# Side-chain requirements of a minibinder for a helix-turn-helix protein from Roseibium alexandrii

A surface that mixes aromatic rings, basic side chains and exposed loop backbone makes competing demands on a binder. Nonpolar groups can be covered profitably, but polar groups buried alongside them lose their water and may need new partners. The site examined here, on a helix-turn-helix protein from Roseibium alexandrii, posed this problem for a helical minibinder of 94 residues.

Target sequence: MASSPQHKRDADYTKRKRQEAGRYVRRLRIENDLTQVKLAEAVGIKYYTFITQIESGKGRVPPEGLRDWAIALKVDPVEFAWNMLSFYDPETYDVLKIDRLSKKERVNATGRKEE

Starting binder sequence: PPPPLSPEAMPEYFDLAFRLAAADDDDDEDVEEEEEAVLAVHDSNSEATLRRYFRRFLEANGLAKVDEEDFDMYFQNYKDAIRKIRRRLRRRRA

This is the structural model for those sequences.
């Protein structure tokens, strides 16, 4: 009762999701034969050590730069945006992902609501 | 001794600190002077001053939409880099 467990659990969960995002970005960068310096240049980040921090889960892809990152990493921007949402805002992702399923599929899927 | 911290030198300072921390697996004694300079700058400035200049550093890197939690994360990364540099320098001298 003294402290909020929600804040500690959210921080740990957030850190883990950022690590997943970092691994995803690193994989894409390597697949495209980009150095961290070249990726930083392509996405408008002046110092490549921010790429290093993002890839190790100690940062995040800036939301205002999503399209530039998708272009640099040669990923469809919509696919990239869905992945970024799943990592950095999983609550919004879960709401939107369920709405994409048909009503029948939502009834069959784990996330169905009770009446 | 390092030059006094100035607004124009602050982005380069933070970049150097991050680069030194990241290169510890590949380097050894050749970077001691830079490590000492980074530590001297860190120790000569209050945390409030460092945080103020760090906000400008983030904005210069396109991280303009940074809430308080993300700022604290990035600033903690800087503090962790300083701890790593200090520990590595002390190990070299032990």

All structures and binding effects described here were computed, and experiments would be required to confirm them. Each variant carried one substitution and was compared with the working design, the best sequence obtained up to that point.

In the starting model, helix 1 of the binder lay against target Y47, Y48, T49 and Q53. Helix 3 and the following loop met target K46, Y47, F50 and P62, while helix 4 reached target R18, F50, Q53 and the loop from K58 to R60.

## Helix 4 and the preceding loop

The substitution M73P replaced a helix 4 methionine that rested against target R18, K58 and G59. Following this change, predicted binding was greatly reduced. The variant could not be placed reliably on the target, so its contacts could not be interpreted. Proline lacks the amide hydrogen needed for helical hydrogen bonding, and it may have disturbed the helix in addition to removing the long methionine side chain.

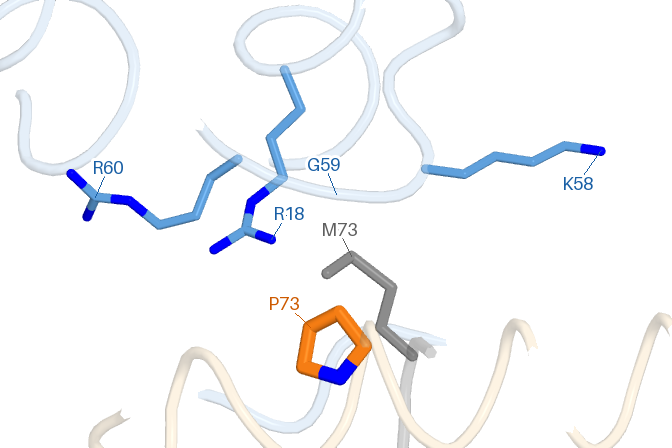
M73P beside target R18, K58, G59 and R60, with the old side chain in gray, the new one in orange and target residues in blue. Only one of the repeated predictions is pictured each time, with dashes for its possible hydrogen bonds; the text counts only contacts that most of the models share.

The neighboring binder residue, Y74, lay against target F50 and G59 and formed a hydrogen bond to the backbone of R60. Carrying Y74H, the binder was predicted to interact more weakly than the working design. Histidine still touched F50 and G59 but made no such bond, probably because its shorter side chain could not reach as far as the tyrosine hydroxyl.

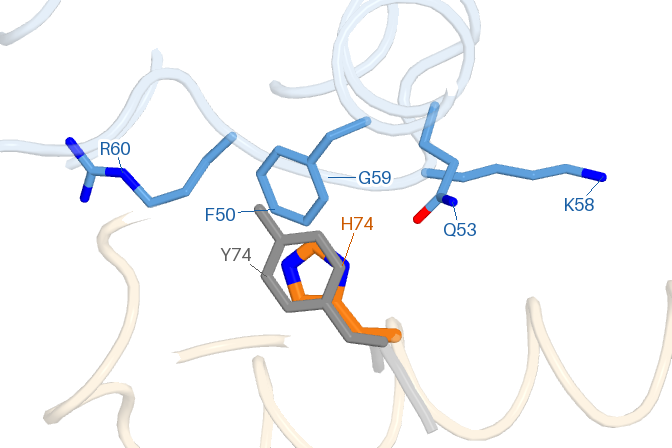
Y74H with target F50, G59 and R60.

A64E altered a binder loop alanine that only grazed the target's E64, which happens to share its number. The modelled interaction was essentially unaffected, and the substitution was not kept. The new glutamate lay near the like charge of the target glutamate, while elsewhere binder E12 gained a hydrogen bond to target Y47. These effects may have offset each other, or water may have screened the repulsion.

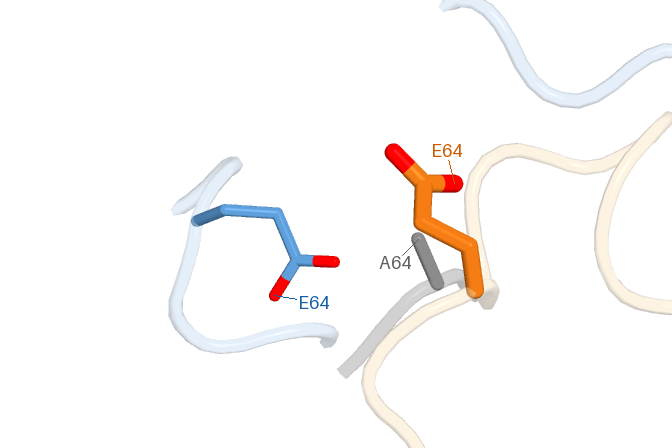
The binder substitution A64E with the target's E64.

Y74W exchanged the tyrosine that contacted target F50, G59 and the R60 backbone for tryptophan. This was a predicted gain for binding, and the variant became the working design. The indole retained contact with F50 and G59 and extended to target Q53 and I54. Its broader surface apparently outweighed the loss of both the backbone hydrogen bond and a salt bridge between binder D70 and target R18.

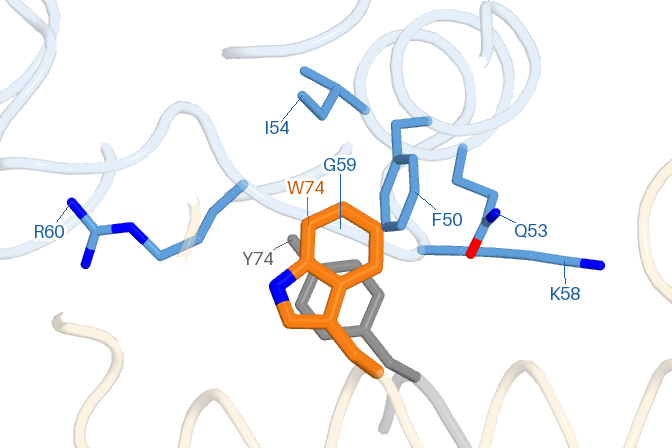
Y74W with target F50, Q53, I54, G59 and R60.

With tryptophan beside it, binder M73 contacted target R18, G59 and R60. The computed effect of M73V on binding was strongly detrimental. Valine made only marginal contact with target K58 and G59. Being short and branched at the β-carbon, it probably could not follow the target surface as methionine did, and it is also less favorable in a helix.

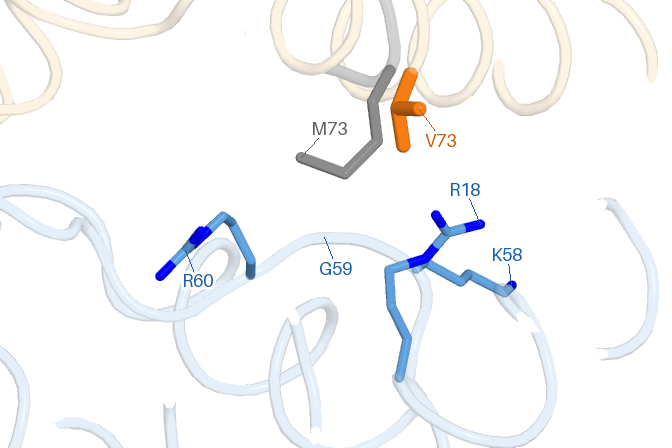
M73V with target R18, K58, G59 and R60.

## Helix 1 and the target surface from Y47 to T52

A22N placed an amide where the binder's alanine had no persistent contact with the target. Following this substitution, predicted binding was practically unaltered, and alanine was retained. Asparagine only brushed target T52 and K58, which suggested that it covered too little surface to matter.

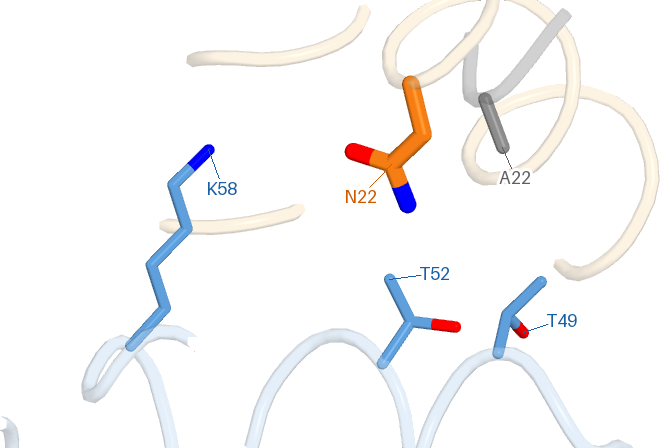
A22N with target T49, T52 and K58.

Earlier in the same helix, binder D15 rested on target Y47. With D15I, the binder formed a modelled interaction weaker than that of the working design. Isoleucine also rested on Y47, and binder N61 added packing against target K46, so the contacts did not explain the decline. A polar side chain may simply be better suited to this position than a branched hydrocarbon.

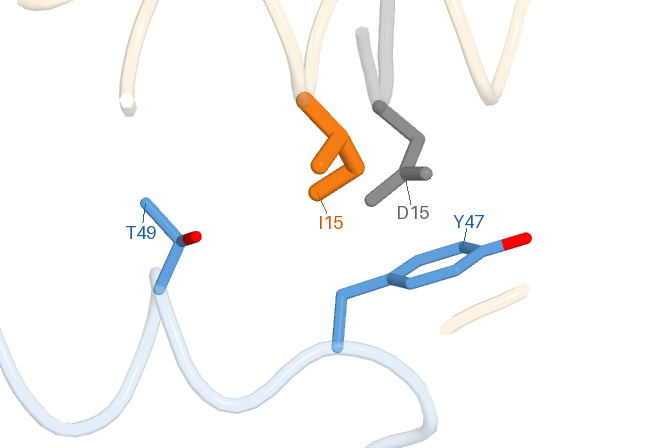
D15I with target Y47 and T49.

A22L put leucine in place of the same alanine that had lacked a steady partner. The predicted interaction benefited, and A22L joined Y74W in the working design. Leucine settled against target T49 and T52. Threonine carries a methyl group as well as a hydroxyl, so these two residues plausibly offered a small nonpolar patch that neither alanine nor asparagine had covered.

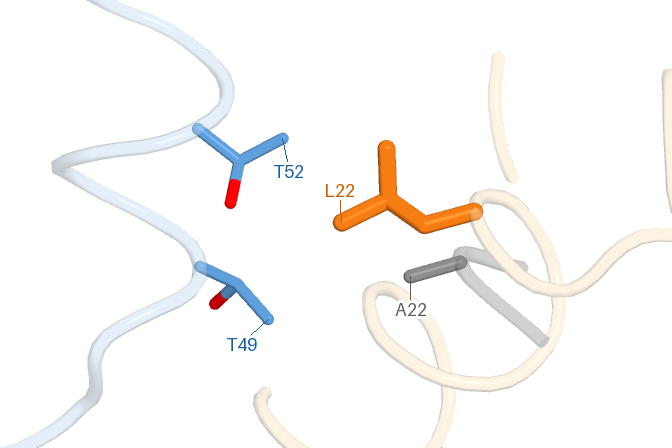
A22L with target T49 and T52.

## Helices 3 and 4 around target F50

W74F substituted a phenyl ring for the binder indole that spanned target F50, Q53, I54 and G59. It was a large loss for predicted binding. Phenylalanine reached only F50 and G59, and binder L22 lost contact with target T49. The salt bridge from binder D70 to target R18 returned, and binder M73 and N77 gained packing on target K58 and Q53, respectively, but these additions evidently did not compensate.

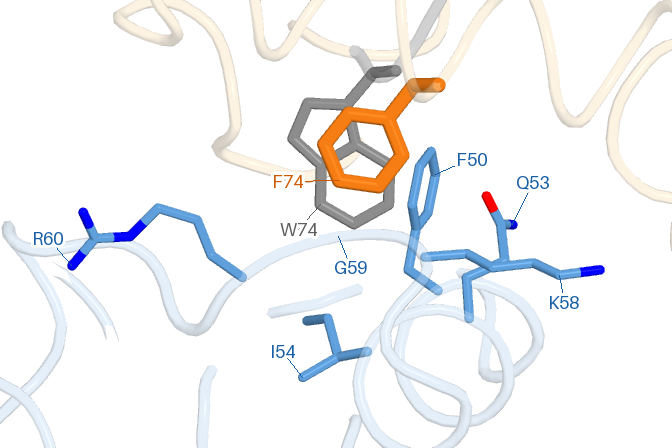
W74F with target F50, Q53, I54 and G59.

W74Y restored the original tyrosine in place of that indole, now with L22 present. Its computed effect on binding was detrimental, though less so than that of phenylalanine. Tyrosine gave up target Q53 and I54 but regained its hydrogen bond to the R60 backbone, while binder D70 and M73 again engaged target R18 and K58, respectively. The hydrogen bond may have partly repaid the lost surface, an option unavailable to phenylalanine.

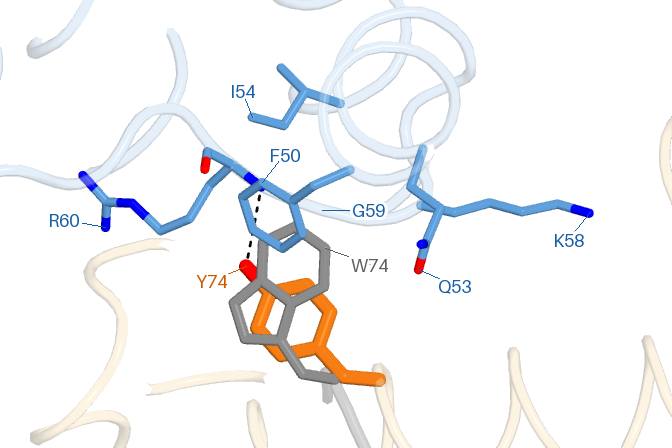
W74Y with target F50, Q53, I54, G59 and R60.

M73V was also examined in the design containing L22, where the methionine lay against target R18 and G59. Following the substitution, predicted binding was again sharply reduced. Valine merely skimmed target R18, K58 and G59. The agreement between the two backgrounds supported the inference that this position needed the reach of a long, flexible side chain.

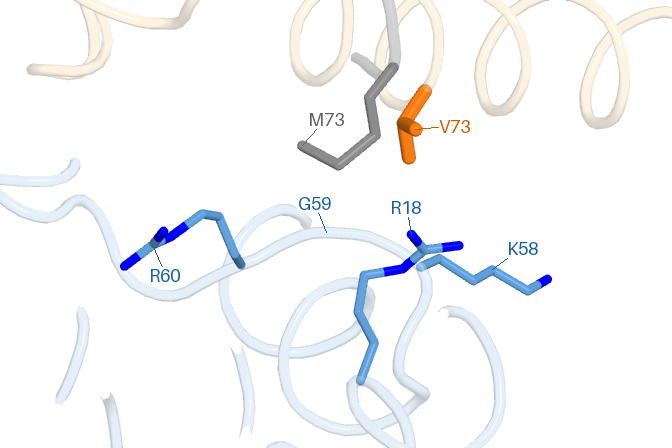
M73V among target R18, K58, G59 and R60.

On helix 3, binder N61 formed hydrogen bonds to the backbone of target K46 and Y47 and leaned on Y47 and F50. Carrying N61A, the binder was predicted to interact more strongly than the working design, and the substitution was carried forward. Alanine preserved both aromatic contacts, and its own backbone formed a hydrogen bond with that of K46. Binder L63 gained contact with target I45, while binder P11 left target Y47. The smaller residue may have let the chains fit more closely while avoiding the cost of stripping water from an amide.

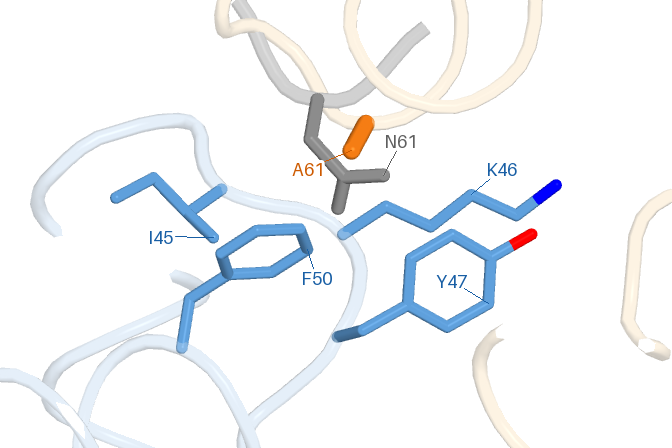
N61A with target I45, K46, Y47 and F50.

W74D introduced a carboxylate where the binder's tryptophan met target F50, Q53, I54 and G59. The modelled interaction suffered severely. Aspartate made only glancing contact with target F50, Q53 and K58. Binder L22 and M73 lost their contacts with target T49 and R60, respectively, and binder N77 lost its hydrogen bond to target Q53, although binder D70 recovered its salt bridge. A small charged group was probably unable to cover this largely nonpolar patch, loosening neighboring contacts as well.

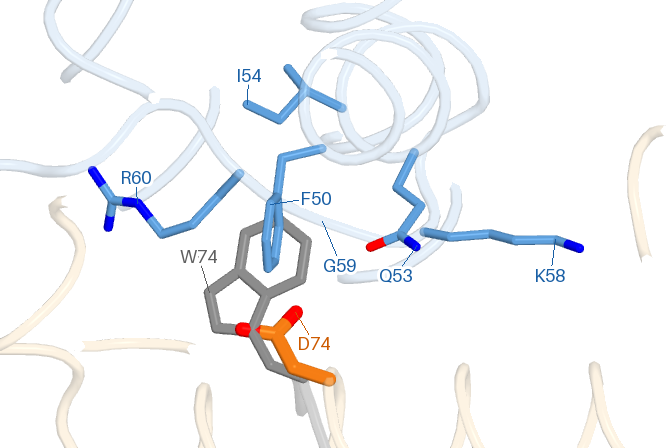
W74D with target F50, Q53, I54, K58 and G59.

## The target-facing side of helix 1

D15Q replaced the binder aspartate lying on target Y47 with a longer, uncharged amide. It was binding-neutral in the predictions and was not adopted. Glutamine kept the Y47 contact and both touched and hydrogen-bonded to target T49. A surface hydrogen bond often just replaces one made with water, which could explain why the addition brought no clear benefit.

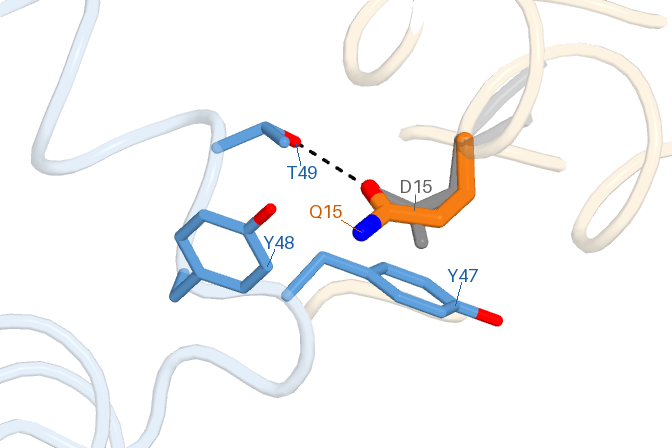
D15Q with target Y47, Y48 and T49.

L22E placed a charge at the binder position that covered target T49 and T52. Its computed effect on binding was neutral, and leucine remained in the working design. Glutamate lost T49 but stayed against T52 and formed a salt bridge with target K58. The ion pair appeared to compensate for the reduced packing, giving this position two chemically different solutions.

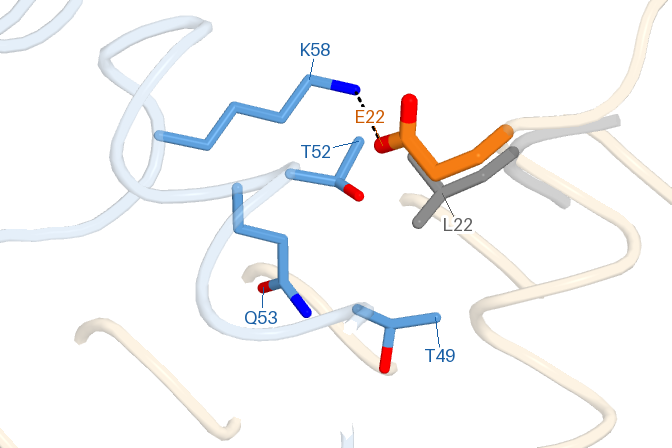
L22E with target T49, T52 and K58.

F18E exchanged a binder phenyl ring, in contact with target T49 and Q53, for an acidic side chain. Following the change, predicted binding was about the same, and phenylalanine was kept. Glutamate lay against the same two residues. Its methylene groups may have supplied enough surface for these polar partners, leaving little need for an aromatic ring.

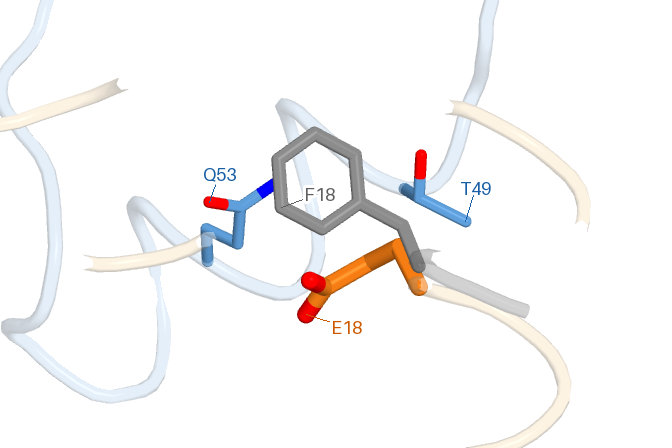
F18E with target T49 and Q53.

## The loop between helices 3 and 4

Binder L63 sat against target I45, F50 and P62. Carrying L63I, the binder formed a predicted interaction that roughly matched that of the working design, which was left unchanged. Isoleucine retained F50 and P62 but no longer reached I45, suggesting that the I45 contact contributed little on its own.

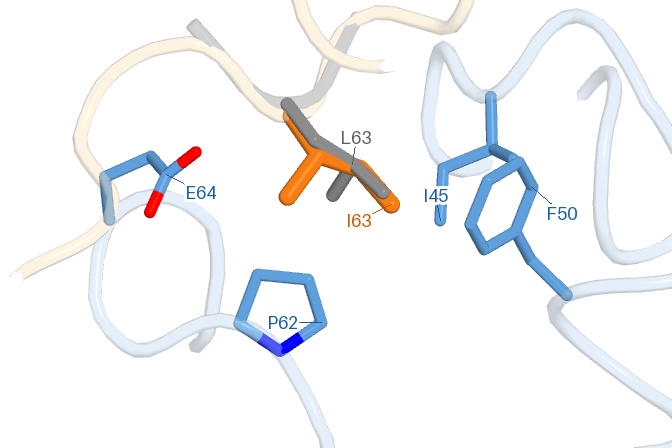
L63I with target I45, F50 and P62.

## The interface as a whole

The best design overall was A22L/N61A/Y74W. It was predicted to bind far better than the starting design, and its interface was modelled with confidence.

Final binder sequence: PPPPLSPEAMPEYFDLAFRLALADDDDDEDVEEEEEAVLAVHDSNSEATLRRYFRRFLEAAGLAKVDEEDFDMWFQNYKDAIRKIRRRLRRRRA

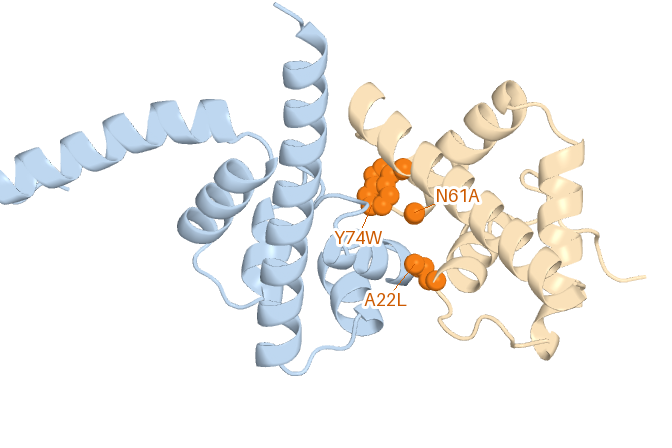
The final complex, with the target in pale blue, the binder in pale orange and the side chains changed by A22L/N61A/Y74W as orange spheres.

The predictions were most sensitive to two adjacent positions on binder helix 4. At position 74 they favored tryptophan, whose broad ring system covered target F50, Q53, I54 and G59, over smaller aromatic residues or aspartate. At position 73 they favored the long, flexible methionine against target R18 and the loop around G59, and strongly disfavored valine and proline. On helix 3 they favored a small alanine at position 61, beside target Y47 and F50, with a backbone hydrogen bond to K46. Binder F57, L58 and N77 also lined the interface, but their contributions were not tested.

Elsewhere the predicted preferences were broader. Binder position 22 was best served by a side chain long enough to engage target T52 together with either T49, as leucine did, or K58, as glutamate did. Position 15 accepted the polar aspartate or glutamine but fared worse with isoleucine, position 18 accepted phenylalanine or glutamate, and position 63 accepted leucine or isoleucine. Overall, the predictions favored close, well-fitted packing around target F50 and G59, and argued against giving up that packing for an additional hydrogen bond or salt bridge.